A tryptophan, set among aliphatic side chains on a helical stretch, is the most distinctive residue of the surface considered here. It belongs to the target, a GIY-YIG domain-containing protein from Hyphomicrobiales.

Target sequence: MSNLPFRPYTSVSPPTILWHGQSGVRYPFELWPIGTVFRDHPGVYIFCKPAANGNWDAVYIGETKSFQSRLTDGLAQHHQWVSIVHCGASHLCVMHVPGGLTLRERIETDLRRHIKTPCNLQ

The starting design is a helical minibinder of 71 residues: MTPEEREVLLEFFKQAYRHRKREYREYKKKAREQNSEYYRELAEEARLIMKNLARMIRRLEREEREEKAKQ

Modelled complex:
């Protein structure tokens, strides 16, 4: 497994954004524009928008067994998508998390407990 | 999904598509001018994103037509 987050179809390296959990863990995410074609990998994702000084605000935090299904093929059918767009999301942070649903849910929860979304979507 | 919600998503995806198209053109130009693998890779990334956005737009437009045909 690579030390970098899973990359889509290109070899261009995305920026890494650290998101903090309530536990104190700092999670490394790859930052990609919405519309990026992702491979069929599981993990945690954060829709986000630009903030001051090159920082990012989280809009929605979720997990999936397949980035390809949730964030590529099914993006328009995401249940929260209209709210995410209205909140101004322009990018996705993704972090590949192998190892099953329990681990993904634990990470998702850890992040949701610490990170407040500007549109109160969580 | 309501028709109003679909319109919001369509406008978002179309705006994103136009933005990536401008980037694609710019990156292709820089790739040629500089003979740059880096800009060729950026152009390819933009192209794939445009393809995916176009697919989403076509899907939403099809759903809109099917919903209107039920009326």
């Amino acid at each position: 497994m690579s030390n970098l987050p899973f990359r889509p179809y290109t070899s261009v390296s995305p920026p890494t954004i650290l998101w903090h959990g309530q536990s104190g863990v700092r999670y490394p995410f790859e930052l990609w524009p919405i519309g990026t074609v992702f491979r069929d990998h599981p993990g945690v994702y954060i829709f986000c928008k630009p903030a001051a000084n090159g920082n990012w605000d989280a809009v929605y935090i979720g997990e999936t067994k397949s980035f390809q299904s949730r964030l590529t093929d099914g993006l328009a059918q995401h249940h929260q998508w209209v709210s995410i767009v209205h909140c101004g999301a322009s990018h996705l942070c993704v972090m590949h998390v192998p190892g099953g649903l329990t681990l993904r849910e634990r990470i998702e929860t850890d992040l949701r407990r610490h990170i407040k979304t500007p549109c109160n979507l969580q | 999904m309501t028709p109003e919600e679909r319109e919001v998503l369509l406008e978002f995806f179309k705006q994103a598509y136009r933005h990536r198209k401008r980037e694609y053109r710019e990156y292709k130009k820089k790739a040629r001018e500089q003979n740059s693998e880096y800009y060729r890779e950026l152009a390819e990334e933009a192209r794939l994103i445009m393809k995916n956005l176009a697919r989403m737009i076509r899907r939403l437009e099809r759903e809109e037509r099917e919903e209107k045909a039920k009326q």

Every structure and binding outcome described here is computed, not measured. Each round applies substitutions to the best binder so far, called the reference. The first reference is the starting design, which has no reliable placement on the target.

In round 1, predicted binding after Leu60 to Met is weaker. This substitution in the binder's second helix trades a branched hydrophobic side chain for a flexible one. Neither version docks convincingly, so contacts cannot explain the loss.

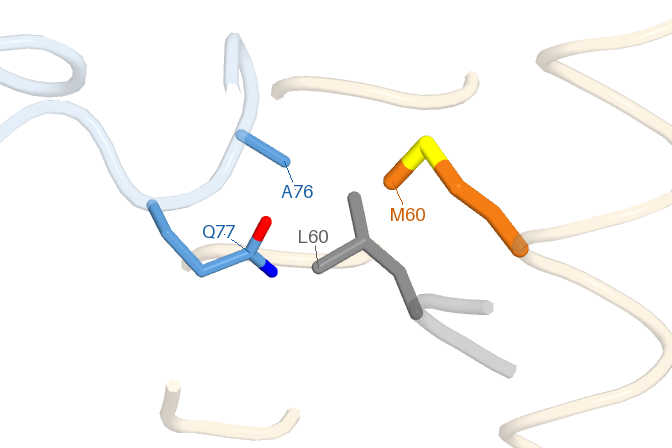
Leu60 to Met, with the old side chain in gray, the new one in orange and target Ala76 and Gln77 in blue. These views use one predicted model apiece and draw its polar contacts as dashes; the discussion ignores those that don't recur across predictions.

Relative to the reference, Ile49 to Glu in round 2 seems to disfavor the modelled complex. A hydrophobic position on the second helix becomes charged, and the binder's placement stays uncertain.

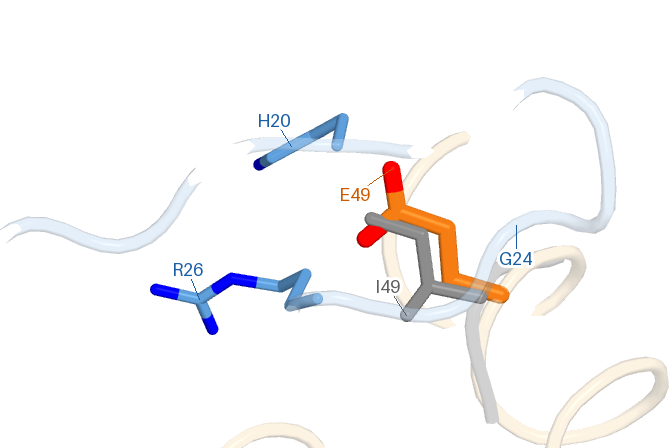
Ile49 to Glu with target His20, Gly24 and Arg26, the old binder overlaid on the new pose.

Round 3 changes Leu53 to Met, and the predicted hold on the target is looser. This second-helix position stays hydrophobic, but there is no dependable interface to interpret.

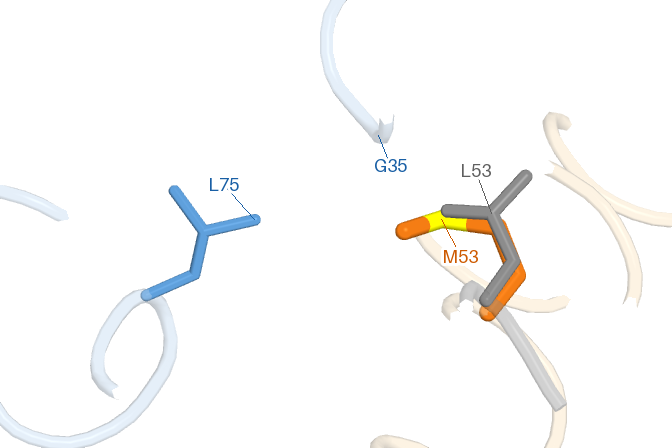
Leu53 to Met with target Gly35 and Leu75.

Should the binder carry Phe13 to Val, Leu42 to Met, Glu45 to Gln and Ile49 to Pro, as in round 4, its affinity is expected to fall. Proline may disrupt the second helix, but docking remains unresolved and no single substitution can be blamed.

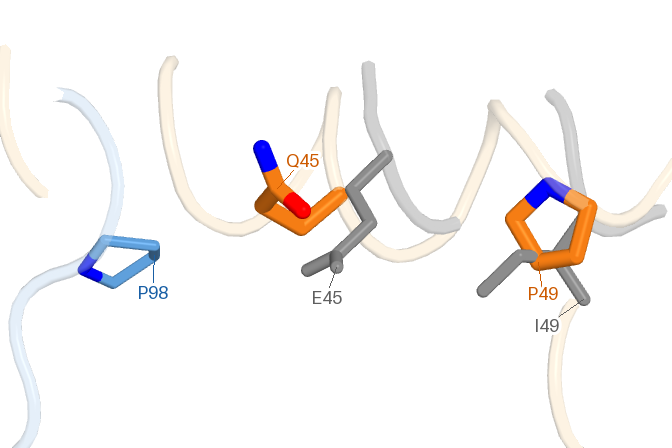
Glu45 to Gln and Ile49 to Pro with target Pro98, the old binder overlaid on the new pose.

Round 5 combines Arg20 to Asn, Glu45 to Val, Leu53 to Asn and Leu60 to Thr, and the prediction reads as a probable loss in affinity. All the new residues favor helices less than the old ones, which may matter, though no settled pose supports an explanation.

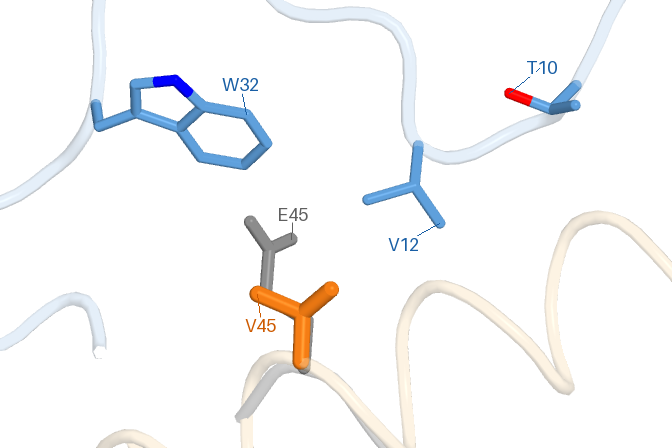
Glu45 to Val with target Thr10, Val12 and Trp32.

In round 6, computed binding after Arg55 to Tyr is weaker. An aromatic ring replaces a positive charge on the second helix, and the binder still finds no definite site.

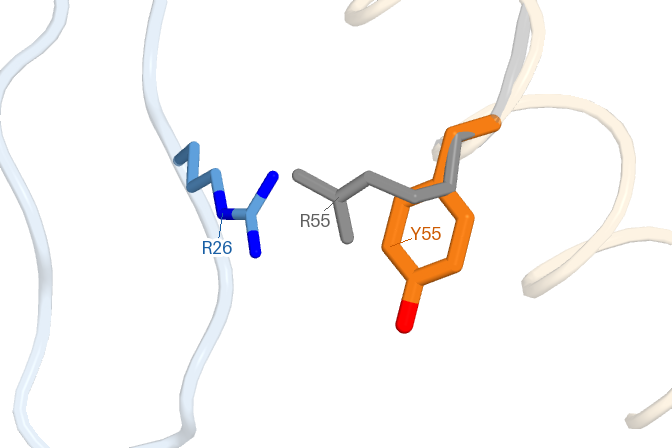
Arg55 to Tyr with target Arg26, the old binder overlaid on the new pose.

Compared with the reference, Leu53 to Lys in round 7 is predicted to disfavor complex formation. Lysine, like methionine, fares worse than leucine here, again without trustworthy contacts to say why.

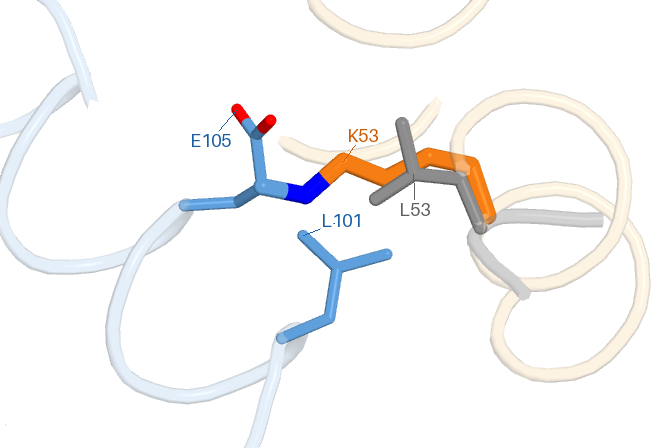
Leu53 to Lys with target Leu101 and Glu105, the old binder overlaid on the new pose.

Round 8 changes Glu5 to Gln, Phe12 to Ala, Glu45 to Leu and Ile49 to Ala, and the modelled hold is looser. Each helix loses a charge and a large hydrophobic group. With placement uncertain the cause stays open, and the starting design remains the reference.

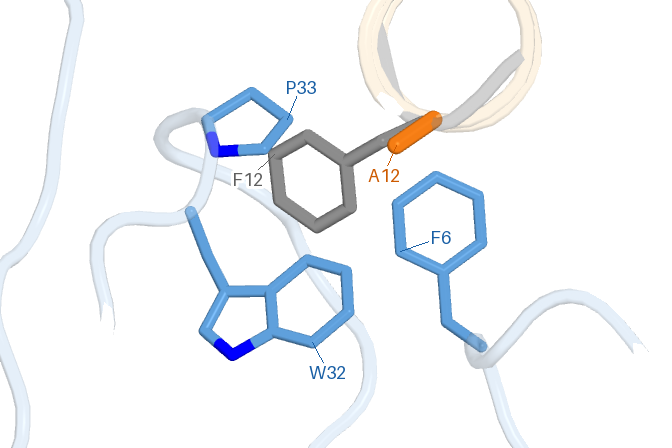
Phe12 to Ala with target Phe6, Trp32 and Pro33, the old binder overlaid on the new pose.

If the binder carries Glu45 to Gln alone, as in round 9, its affinity is expected to rise sharply. It now takes a defined pose, with Gln45 on the second helix just grazing target Thr10 and Trp32. Such light contact hardly explains the gain, so the benefit may lie in removing a negative charge while keeping the side chain's shape. The same substitution appears in round 4, where its companions presumably mask it. This design becomes the reference.

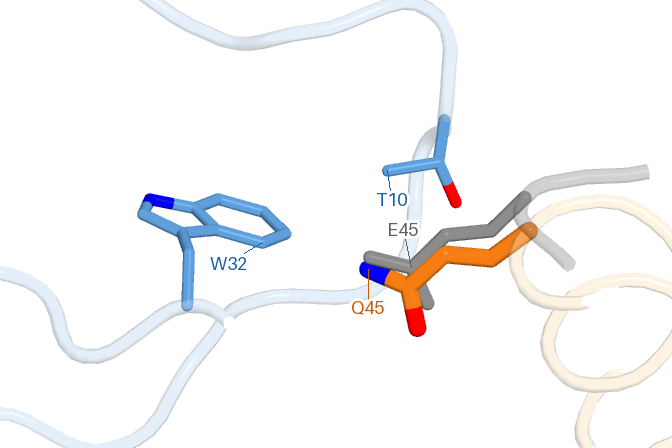
Glu45 to Gln with target Thr10 and Trp32.

For Asn52 to Leu in round 10, the prediction points to a large loss in affinity. In the reference, Asn52 on the second helix hydrogen-bonds to the backbone of target Gly35 and rests against target Val37. Leucine is similar in size but cannot make that bond, and the defined pose disappears, suggesting that the amide helps anchor the binder.

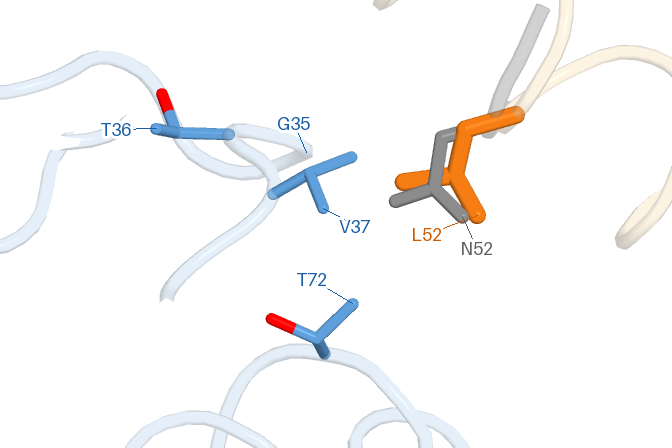
Asn52 to Leu with target Gly35, Thr36, Val37 and Thr72, the variant overlaid on the earlier pose.

In round 11, predicted binding after Leu9 to Phe, Glu41 to Tyr, Arg55 to Leu and Arg59 to Pro is far weaker. Beforehand, binder Leu9 lies against target Trp81 and Val82, and binder Glu41 hydrogen-bonds to target Ser11. Binder Arg55 skims target Thr72 and Asp73, while binder Arg59 bonds to that aspartate's backbone. The variant has no reliable placement. Lost hydrogen bonds and a proline within a helix are plausible causes, but cannot be separated.

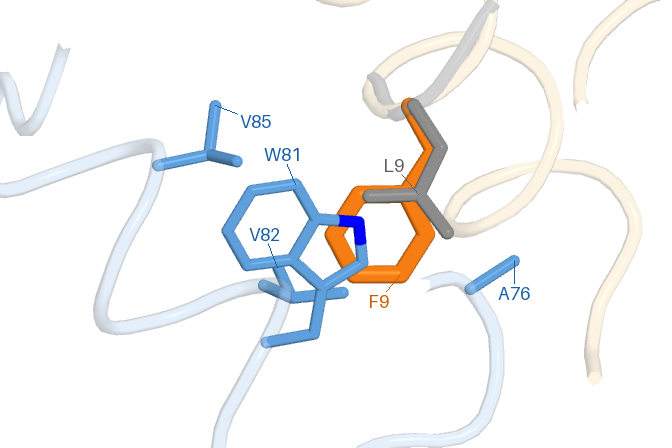
Leu9 to Phe with target Ala76, Trp81, Val82 and Val85, the variant overlaid on the earlier pose.

Relative to the reference, Met56 to His in round 12 seems to favor the modelled complex strongly. The methionine, on the second helix, only brushes target Thr72, Asp73 and Ala76. Histidine hydrogen-bonds to the backbone of target Thr72 and packs against target Asp73 and Leu75, and binder Arg55 also settles against the aspartate. A ring with polar nitrogens probably suits this mix of exposed backbone and hydrophobic surface. His56 joins Gln45 in the reference.

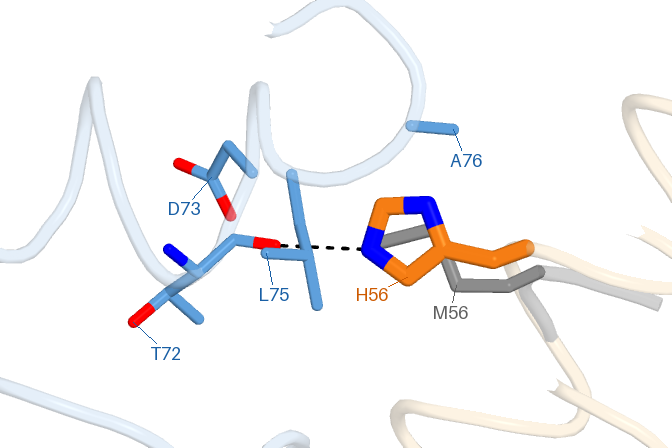
Met56 to His with target Thr72, Asp73, Leu75 and Ala76.

Round 13 changes Ile49 to Thr, and the predicted hold is about the same. Isoleucine covers target Pro33, Gly35 and Thr36, whereas the smaller threonine keeps only the glycine contact. The extra packing apparently adds little in this setting. The reference retains Ile49.

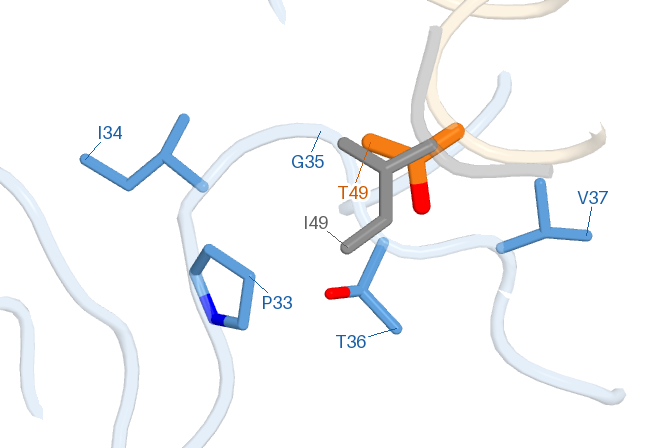
Ile49 to Thr with target Pro33, Ile34, Gly35, Thr36 and Val37.

Should the binder carry Phe12 to Ala, as in round 14, its affinity is expected to fall. From the first helix, the phenylalanine spans a hydrophobic patch formed by target Ile34, Trp81 and Val85. Alanine reaches only the valine, probably leaving the patch poorly covered.

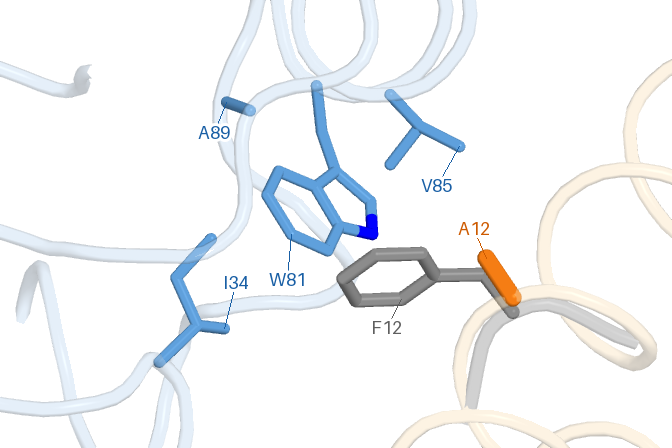
Phe12 to Ala with target Ile34, Trp81, Val85 and Ala89.

For Gln45 to Tyr in round 15, the computed result is a probable loss in affinity. In the current reference, the glutamine sits against target Thr10 and Trp32. Tyrosine gives up the threonine, lies on target Trp32 and Pro33, and hydrogen-bonds to target Thr36. These contacts look reasonable and do not explain the decline.

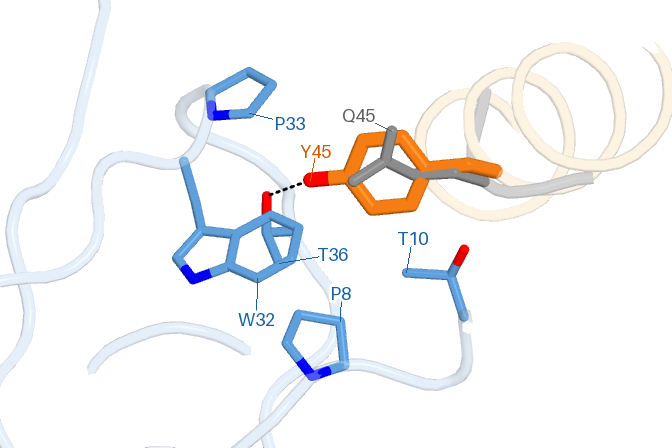
Gln45 to Tyr with target Pro8, Thr10, Trp32, Pro33 and Thr36.

In round 16, predicted binding after Leu9 to Ser, Phe12 to Ala, Ala16 to Phe and Leu48 to Gly is stronger. On the first helix, Ser9 replaces leucine's packing against target Trp81 and Val82 with a hydrogen bond to the tryptophan. Binder Ala12 again keeps only target Val85, but binder Phe16 reaches target Ile34, Val85 and Ser90, where alanine had no lasting contact. On the second helix, Gly48 drops leucine's faint contact with target Tyr9 and Val37. Elsewhere, binder Val8 gains packing against target Val82, and binder Gln45 loosens from target Trp32.

Since Phe12 to Ala is unfavorable alone, the other substitutions seem to compensate. The new ring, one helical turn along, may take over part of the hydrophobic patch, though no variant isolates it. All four substitutions enter the reference.

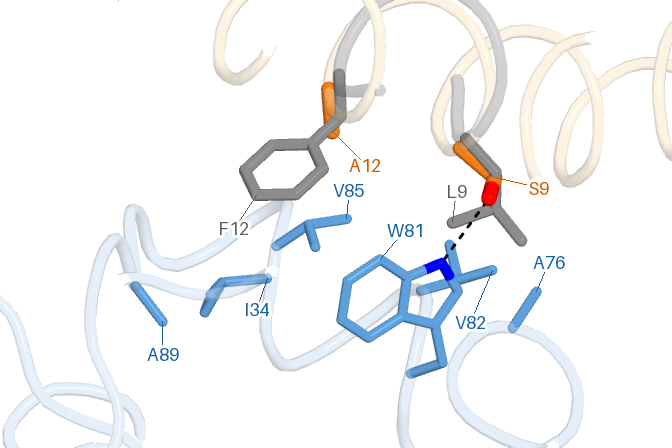
Leu9 to Ser and Phe12 to Ala with target Ile34, Ala76, Trp81, Val82, Val85 and Ala89.

Against this reference, Phe13 to Leu in round 17 seems to leave modelled complex formation about unchanged. The first-helix phenylalanine touches target Leu75, Ala76 and Trp81, while leucine meets only the tryptophan. Hydrophobic contact with that ring may be enough here. The reference keeps Phe13.

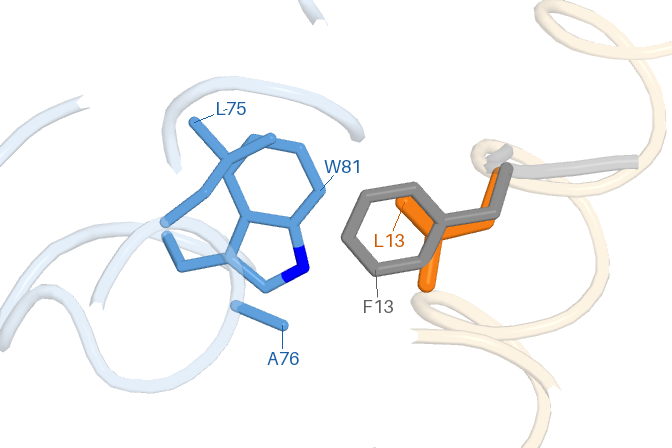
Phe13 to Leu with target Leu75, Ala76 and Trp81.

Round 18 changes Glu5 to Tyr, and the predicted hold is looser. Both side chains, early in the first helix, rest on target Val82. On the second helix, however, His56 loses its packing against target Leu75, and Arg59 loses its bond to the backbone of target Asp73. The bulkier residue may shift how the whole binder sits.

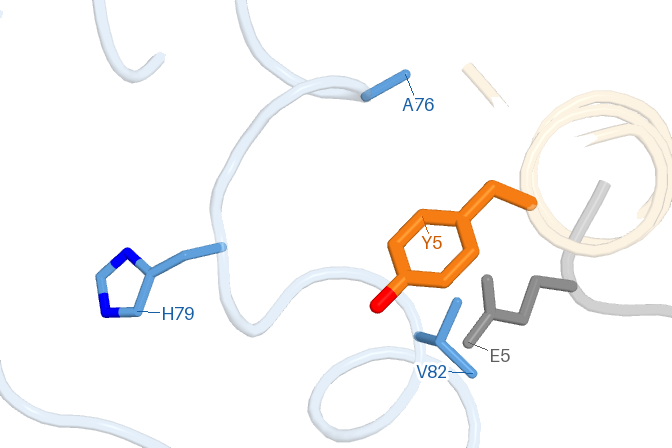
Glu5 to Tyr with target Ala76, His79 and Val82.

If the binder carries Val8 to Ala, Tyr38 to Phe, Gln45 to Asn and Asn52 to His, as in round 19, its affinity is expected to fall steeply. Binder position 8 moves from target Val82 to His86, and position 38 stays on target Val12. Binder Asn45 packs against target Thr10, where glutamine grazed target Val12 and Trp32. Binder His52 keeps asparagine's contacts with target Gly35 and Val37, adding packing against target Gly35 and Thr72 and a bond to the threonine's backbone. Yet binder His56 and Arg59 lose the same contacts as in round 18. The larger residue at position 52 may displace them, but the loss cannot be assigned to one substitution.

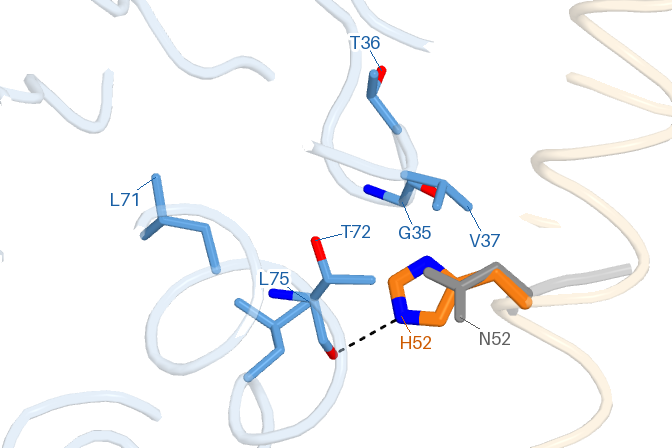
Asn52 to His with target Gly35, Thr36, Val37, Leu71, Thr72 and Leu75.

The best design overall comes from round 16 and carries Leu9 to Ser, Phe12 to Ala, Ala16 to Phe, Glu45 to Gln, Leu48 to Gly and Met56 to His. Its interface is confidently modelled, and its predicted binding is far stronger than the starting design's.

Final sequence: MTPEEREVSLEAFKQFYRHRKREYREYKKKAREQNSEYYRELAEQARGIMKNLARHIRRLEREEREEKAKQ

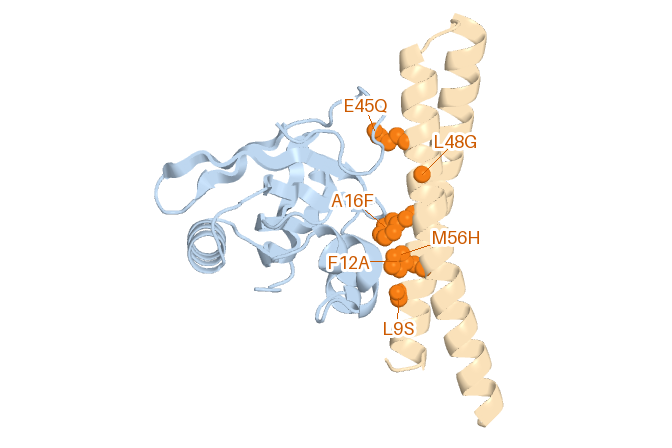
The whole final complex, with the target in pale blue, the binder in pale orange and side chains that differ from the start as orange spheres.

Against this target, the predictions favor a first helix that covers target Ile34, Trp81, Val82 and Val85. That means a large hydrophobic side chain such as phenylalanine at binder position 12 or 16, and phenylalanine or leucine at 13. Binder Ser9 offers the tryptophan a hydrogen bond, though its separate value is untested.

On the second helix, they favor polar side chains that reach the target's backbone: Asn52 to target Gly35, His56 to target Thr72 and Arg59 to target Asp73. In the best model, binder Arg55 also forms a salt bridge with that aspartate, and binder Tyr38, Glu41 and Leu42 meet the target loop at Ser11 and Val12. Binder position 45 does better with glutamine than with glutamate or tyrosine, and position 49 accepts isoleucine or threonine. The predictions argue against leucine at 52, tyrosine at 5, removing the ring at 12 without compensation, and new local contacts that come at the expense of those made by binder His56 and Arg59.